Q: The target is the tRNA threonylcarbamoyladenosine biosynthesis protein TsaE, from the Patescibacteria group.

Target sequence: MKHLQKSFISHNQEETENFAKELASDILSEKNSAGQGAIVVALFGDLGAGKTTFARAFAEALGVKEKAKSPTFIIFRKSRIKNLPAGEAGQESRIKNFYHFDVYRIHNEKEILNLGWEEIISNPQNIVLVEWAEKIEKILPDSAIRIEIKHLKDNEREIAVNF

Starting minibinder: MTPEEERAFKKELMGYAGEMWEVFSGEYELYSNELIAAIKAGDDAGIEDAAEDAEVAIDNLKKVMGAVRTLMKLP

Predicted structure:
Amino acid sequence: MKHLQKSFISHNQEETENFAKELASDILSEKNSAGQGAIVVALFGDLGAGKTTFARAFAEALGVKEKAKSPTFIIFRKSRIKNLPAGEAGQESRIKNFYHFDVYRIHNEKEILNLGWEEIISNPQNIVLVEWAEKIEKILPDSAIRIEIKHLKDNEREIAVNF
Amino acid sequence: MTPEEERAFKKELMGYAGEMWEVFSGEYELYSNELIAAIKAGDDAGIEDAAEDAEVAIDNLKKVMGAVRTLMKLP
Repeated sequence: MKHLQKSFISHNQEETENFAKELASDILSEKNSAGQGAIVVALFGDLGAGKTTFARAFAEALGVKEKAKSPTFIIFRKSRIKNLPAGEAGQESRIKNFYHFDVYRIHNEKEILNLGWEEIISNPQNIVLVEWAEKIEKILPDSAIRIEIKHLKDNEREIAVNF
Repeated sequence: MTPEEERAFKKELMGYAGEMWEVFSGEYELYSNELIAAIKAGDDAGIEDAAEDAEVAIDNLKKVMGAVRTLMKLP
């Protein structure tokens, strides 16, 4: 199923969060894809545009368990996806893992490649979310869902989705 | 990059690896404690859930170790 394929204005944090939750739900509901790679969601946008707000809501909608607060930068984190429909027949192709990459401080894509990026994005059981995707655009798969978040004014954001 | 700049970048990245290690090892300890509690409660679903979360924490720790080895250019 296609997610929203348009640009729209989010008027506040809640609307941005609801969009992230809707996208996560759509991804979970349409996963019987024929063994392609991971679903990669790439977030673009300047500092303060709302990428972290989006990422947190997206992960919550996947059922990723909240962890102890982390006051420090985390380049990557693997988490279990827990909002999977349990017990459905023939679900060996189900999405199981969530990878969150925040590449703000990476200087070279090679650093991400050395973390096993190609293995991660080739596994159809993975959903991958990348904040600051501009920095690794050369290694994003062509199938990545590209989301650009632009701060407009006050709490308003323009969110553009490109498949 | 100059050799001095390269050393500075490696030092910064090693610092990040240390911070990630602290986070993920703390998560492993958290899930280990949840597993113990679930066993005491006879909570079979909780036992499975905590064990799987602990395994993910281990996977994250393995990624950190791999990154450290790459930064040190270990054989």

A: All structures and binding outcomes discussed here are computed predictions, not measurements.

Q: Does E12F with E34Y make the starting design a weaker binder?

A: Yes, it is predicted to be far weaker. Both positions are in the binder's first helix, where E12 only grazes target H107 and E34 has no lasting contact. The mutant, with aromatic rings replacing both acids, cannot be placed reliably on the target, so contacts cannot explain the loss.

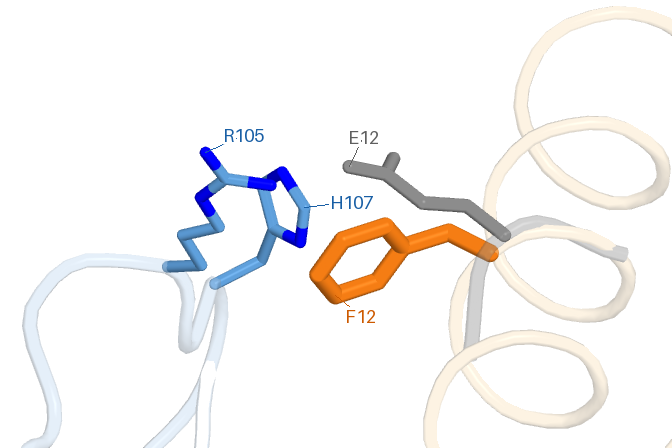
E12F is laid onto the starting design's pose near target R105 and H107, with the old side chain gray, the new one orange and target residues blue. Only one of the repeated predictions is pictured each time, with dashes for its possible hydrogen bonds; the text counts only contacts that most of the models share.

Q: What do F24Y and D53S do to affinity?

A: They lower the predicted affinity. In the first helix, F24 rests against target F76 and R77; tyrosine lies against I74 and R77 and hydrogen-bonds to the F76 backbone. In the second helix, serine gives up D53's salt bridges to target R80 and K82. Removing an acid beside that basic patch may be costly, though neither mutation is seen alone.

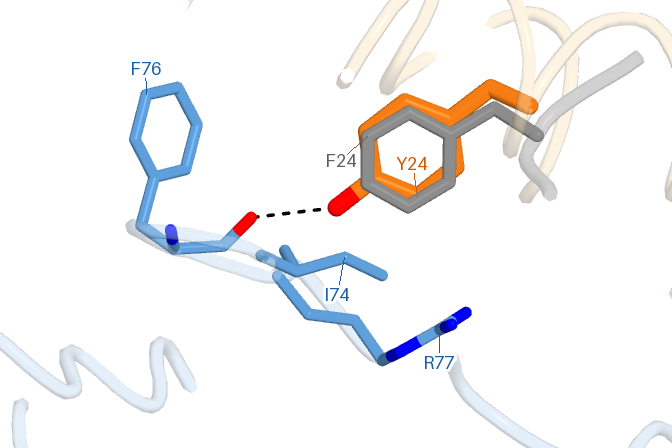
F24Y is shown with target I74, F76 and R77.

Q: Tell me whether Y16D with K63W binds better or worse than the starting design.

A: Worse, as modelled. Y16 touches target F73 and R105, and aspartate keeps F73 while forming a salt bridge to R105. Tryptophan at 63 stays against target F76 but lacks the lysine's hydrogen bond to the L115 backbone. Binder M20 and F24 both lose contact with target F76, so looser hydrophobic packing may outweigh the new charge pair.

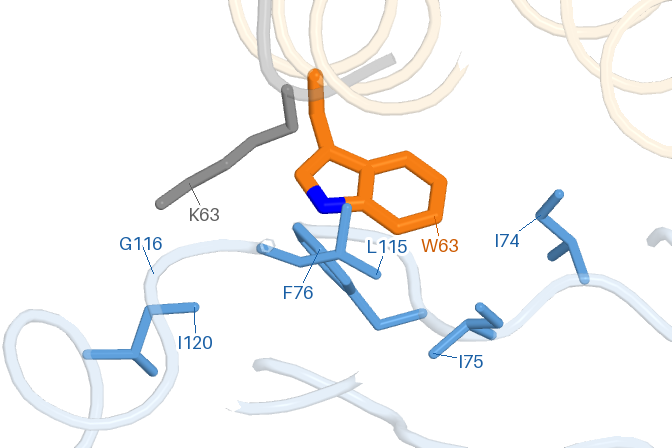
K63W is shown among target I74, I75, F76, L115, G116 and I120.

Q: Do E12R and M20Q weaken binding?

A: No, predicted binding is stronger, and this mutant becomes the best design so far. Where E12 hardly reached target H107, arginine lies against it, hydrogen-bonds to it and forms a salt bridge with target E111. A positive charge plausibly suits that acidic neighbor better. Q20 keeps methionine's contacts with target I74 and F76 and adds hydrogen bonds to the I75 and F76 backbone. Either mutation could be responsible.

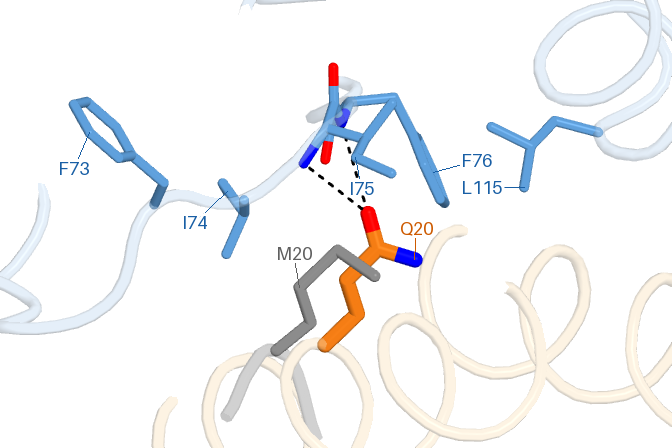
M20Q is shown with target F73, I74, I75, F76 and L115.

Q: What happens to affinity when Q20L and D59R are added?

A: It drops sharply in the prediction, and no reliable bound arrangement emerges. Leucine's side chain cannot make Q20's hydrogen bonds to the target backbone. In the second helix, D59 had paired with target K78, so arginine would bring like charges together. Repulsion is a reasonable guess, but there are no new contacts to check it against.

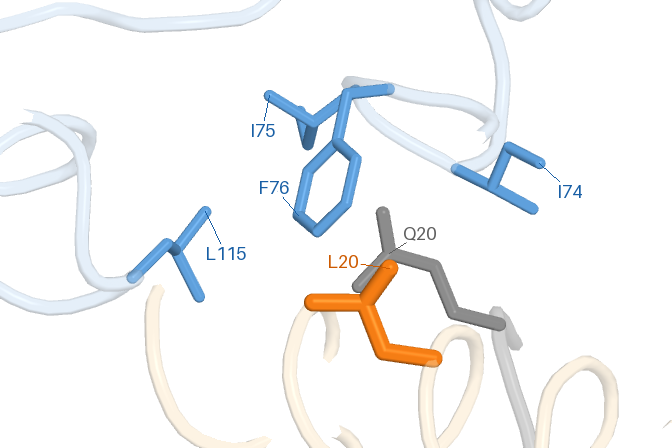
Q20L is shown with target I74, I75, F76 and L115.

Q: Is V23I with F24Y better or worse than the best design so far?

A: Much worse, by the prediction. Isoleucine touches target I74 just as valine did. Y24 keeps target R77 but trades phenylalanine's packing against I74 and F76 for a hydrogen bond to the F76 backbone, while binder V56 loses target K78 and S79. Both mutants containing F24Y fare poorly, hinting that the hydroxyl is unwelcome, although each carries another mutation.

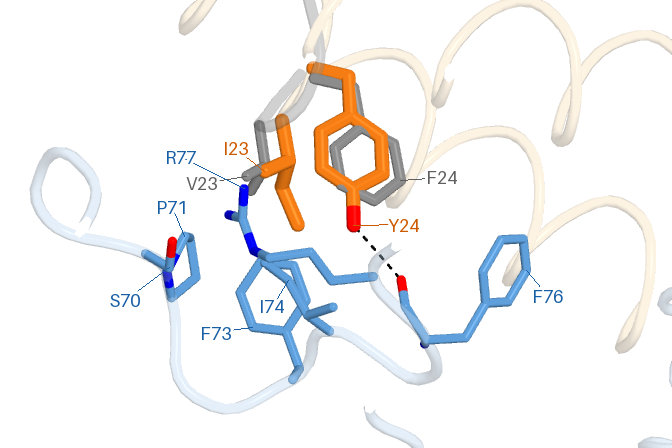
F24Y and V23I are shown with target P71, F73, I74, F76 and R77.

Q: Does F9S with T70R make a weaker binder?

A: No, a stronger one is predicted, and both mutations carry forward. In the first helix, F9 leaned against target K110 and E111, whereas serine hydrogen-bonds to E111. Late in the second helix, T70 only brushed target N114, and the longer arginine settles against it. A small polar group may suit the charged surface, and extra reach may help at 70, but their shares are unknown.

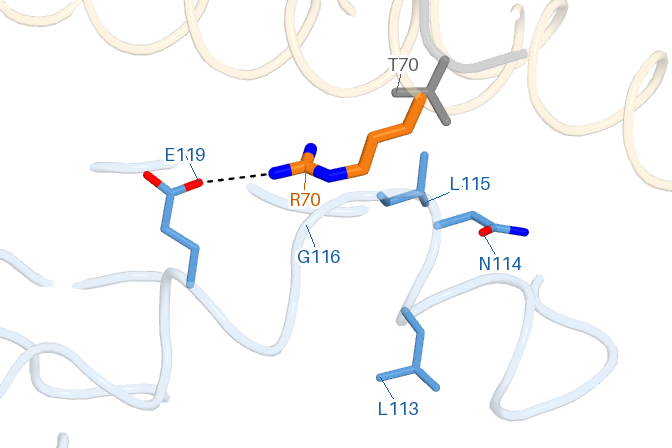
T70R is shown with target L113, N114, L115, G116 and E119.

Q: What does Q20M alone do to affinity?

A: It raises predicted affinity, so methionine returns to the best design so far. It touches target I74, I75 and F76, as glutamine does in this background, but without the backbone hydrogen bonds. This hydrophobic patch seems to prefer a flexible nonpolar chain, perhaps because burying an amide costs more than its bonds repay. That also suggests E12R drove the earlier gain.

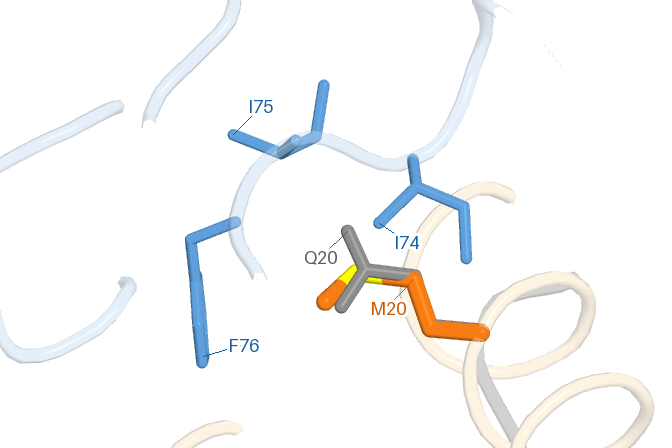
Q20M is shown with target I74, I75 and F76.

Q: Tell me whether Y31F with L71Y leaves binding better or worse.

A: Computed binding is worse. F31, in the first helix, makes fuller contact with target K67 than tyrosine did. L71, in the second, lightly touched target N114 and L115, while tyrosine there finds no consistent partner. Binder M20 also loses target I75, but other contacts appear, so the cause is unclear.

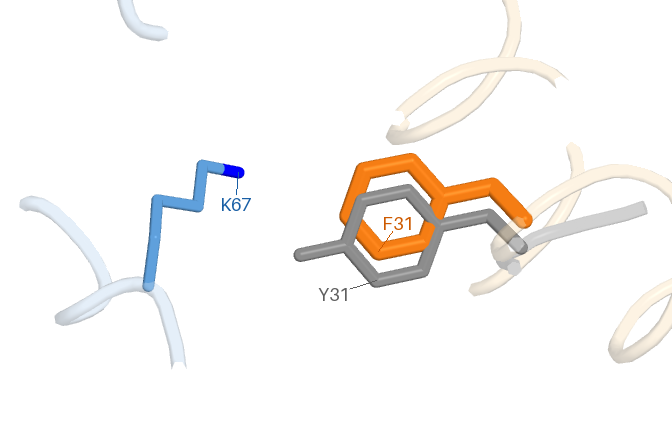
Y31F is shown beside target K67.

Q: Do S9K and R12K weaken the binder?

A: Yes, predicted binding is far weaker. K9 loses serine's hydrogen bond to target E111 and merely skims N108. K12 still hydrogen-bonds to target H107, but lacks arginine's packing there and its salt bridge to E111. Positive charge alone is apparently not enough; the shape and bonding geometry of serine, arginine or both seem to matter.

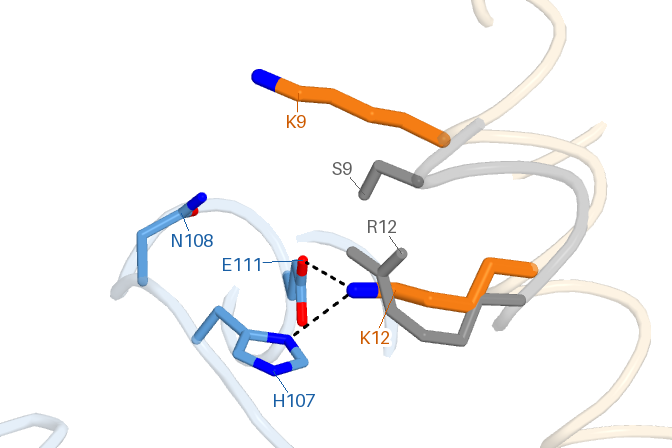
R12K and S9K are shown with target H107, N108 and E111.

Q: What do M20Q and K63M do to affinity?

A: They lower it in the prediction. Glutamine regains its hydrogen bonds to the target backbone but loses packing against I75. At 63, methionine keeps target F76 and adds R77, K78 and Y99, at the expense of lysine's salt bridge to E119. M20Q undoes a favorable single mutation and could explain the decline, leaving the effect of K63M uncertain.

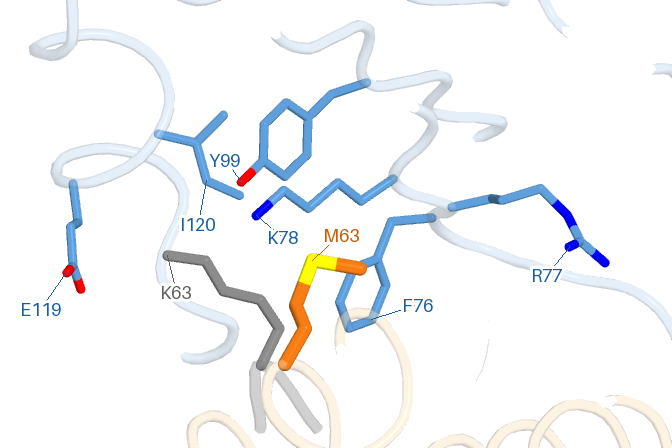
K63M is shown with target F76, R77, K78, Y99, E119 and I120.

Q: Does N60L leave binding better or worse than the best design so far?

A: Far worse, as modelled. N60, in the second helix, lies against target K78 and hydrogen-bonds to its backbone. Leucine touches target F76 and K78 but cannot make that bond, and binder M20 and F24 lose contacts too. As the only mutation, it suggests that this target strand needs a polar partner for its backbone, which added hydrophobic contact cannot replace.

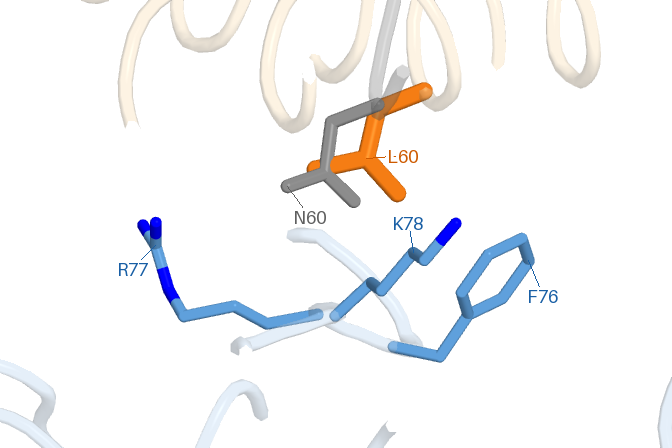
N60L is shown with target F76, R77 and K78.

Q: Does E52Q with L74Y make a weaker binder?

A: Yes, it is expected to be weaker. Glutamine exchanges E52's salt bridge to target K82 for packing and a hydrogen bond with R80. In the binder's terminal loop, L74 rested on target N114, whereas tyrosine only grazes K110. Either lost contact could contribute.

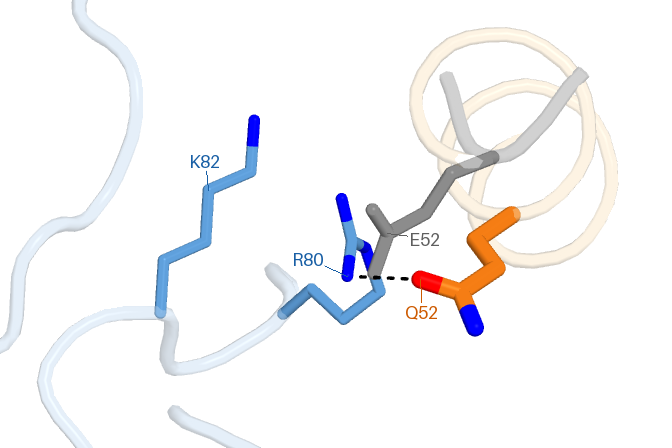
E52Q is shown with target R80 and K82.

Q: What is the effect of R12V and D59E on affinity?

A: Predicted affinity falls. Valine is short and uncharged, and it loses arginine's hold on target H107 and E111. Glutamate at 59 preserves aspartate's salt bridges to target K78 and R80, so the contacts point to R12V as the likelier cause.

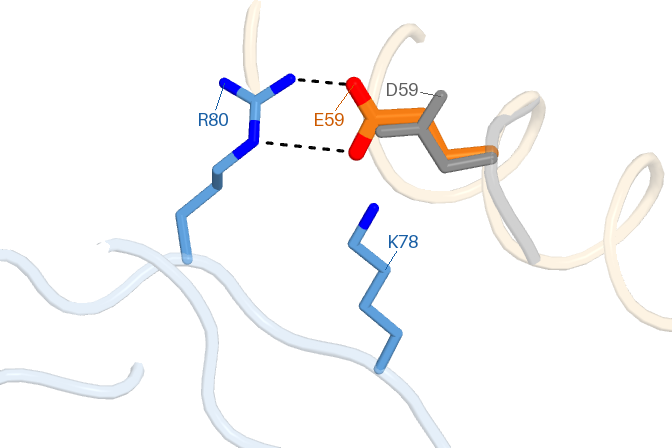
D59E is shown with target K78 and R80.

Q: Tell me whether E52D leaves binding better or worse.

A: Neither; predicted binding looks about equal, and the mutation is not kept. The shorter aspartate scarcely reaches target K82, and the salt bridge disappears. That bridge therefore seems to contribute little, as is common for charge pairs exposed to water.

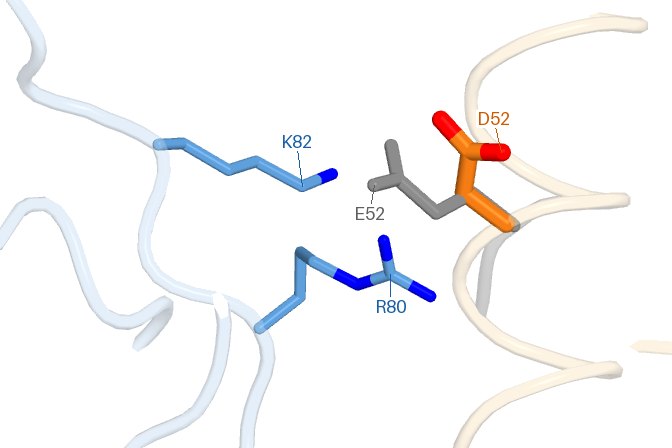
E52D is shown with target R80 and K82.

Q: Do E52W and K63D weaken binding?

A: No, they strengthen it in the prediction, and both are kept. Tryptophan replaces the bridge to target K82 with contact along R80 and K82, whose long, positive side chains can suit an aromatic face. D63 loses lysine's bridge to target E119 but stays against F76, and it touches and hydrogen-bonds to Y99. Binder E55 also pairs with target R80. The gain cannot be assigned to either mutation alone.

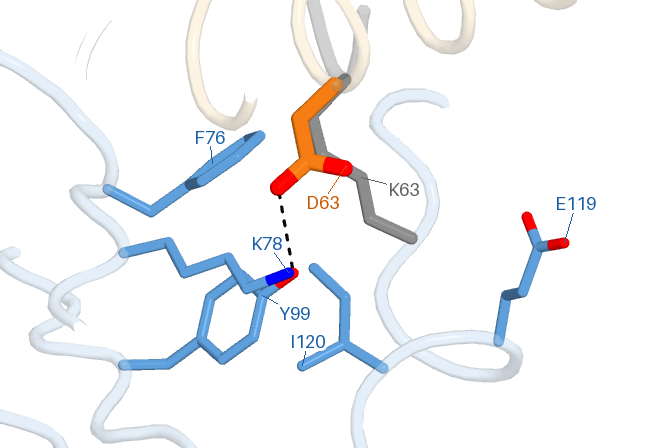
K63D is shown with target F76, K78, Y99, E119 and I120.

Q: Which design ranks highest overall?

A: The one carrying F9S, E12R, E52W, K63D and T70R. It is predicted to bind far better than the start, with a confidently modelled interface.

Its sequence: MTPEEERASKKRLMGYAGEMWEVFSGEYELYSNELIAAIKAGDDAGIEDAAWDAEVAIDNLKDVMGAVRRLMKLP

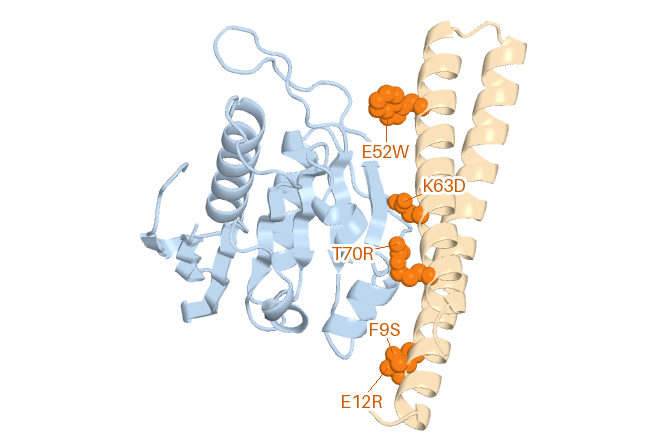
The whole final complex is shown with the target pale blue, the binder pale orange and side chains that differ from the start as orange spheres.

Q: What does this target want from a binder?

A: The predictions favor a hydrophobic center with well-placed polar groups around it. The clearest evidence comes from single mutations: methionine over glutamine at binder position 20, against target I74, I75 and F76, and asparagine over leucine at 60, bonding to the target K78 backbone. Binder Y16, V23 and F24 extend the central packing.

Paired mutations favor serine at 9 and arginine at 12 near target E111 and H107, and arginine at 70, which in the final design reaches target N114 and E119. Target K78, R80 and K82 are met by acids at binder 55 and 59 and tryptophan at 52, while aspartate at 63 bonds to target Y99.

The predictions argue against giving up the hydrogen bond at binder 60. With less certainty, because these mutations come in pairs, they also disfavor replacing binder R12 or Y16, removing the acid at 53, reversing the charge at 59, and placing tyrosine at 24, 71 or 74.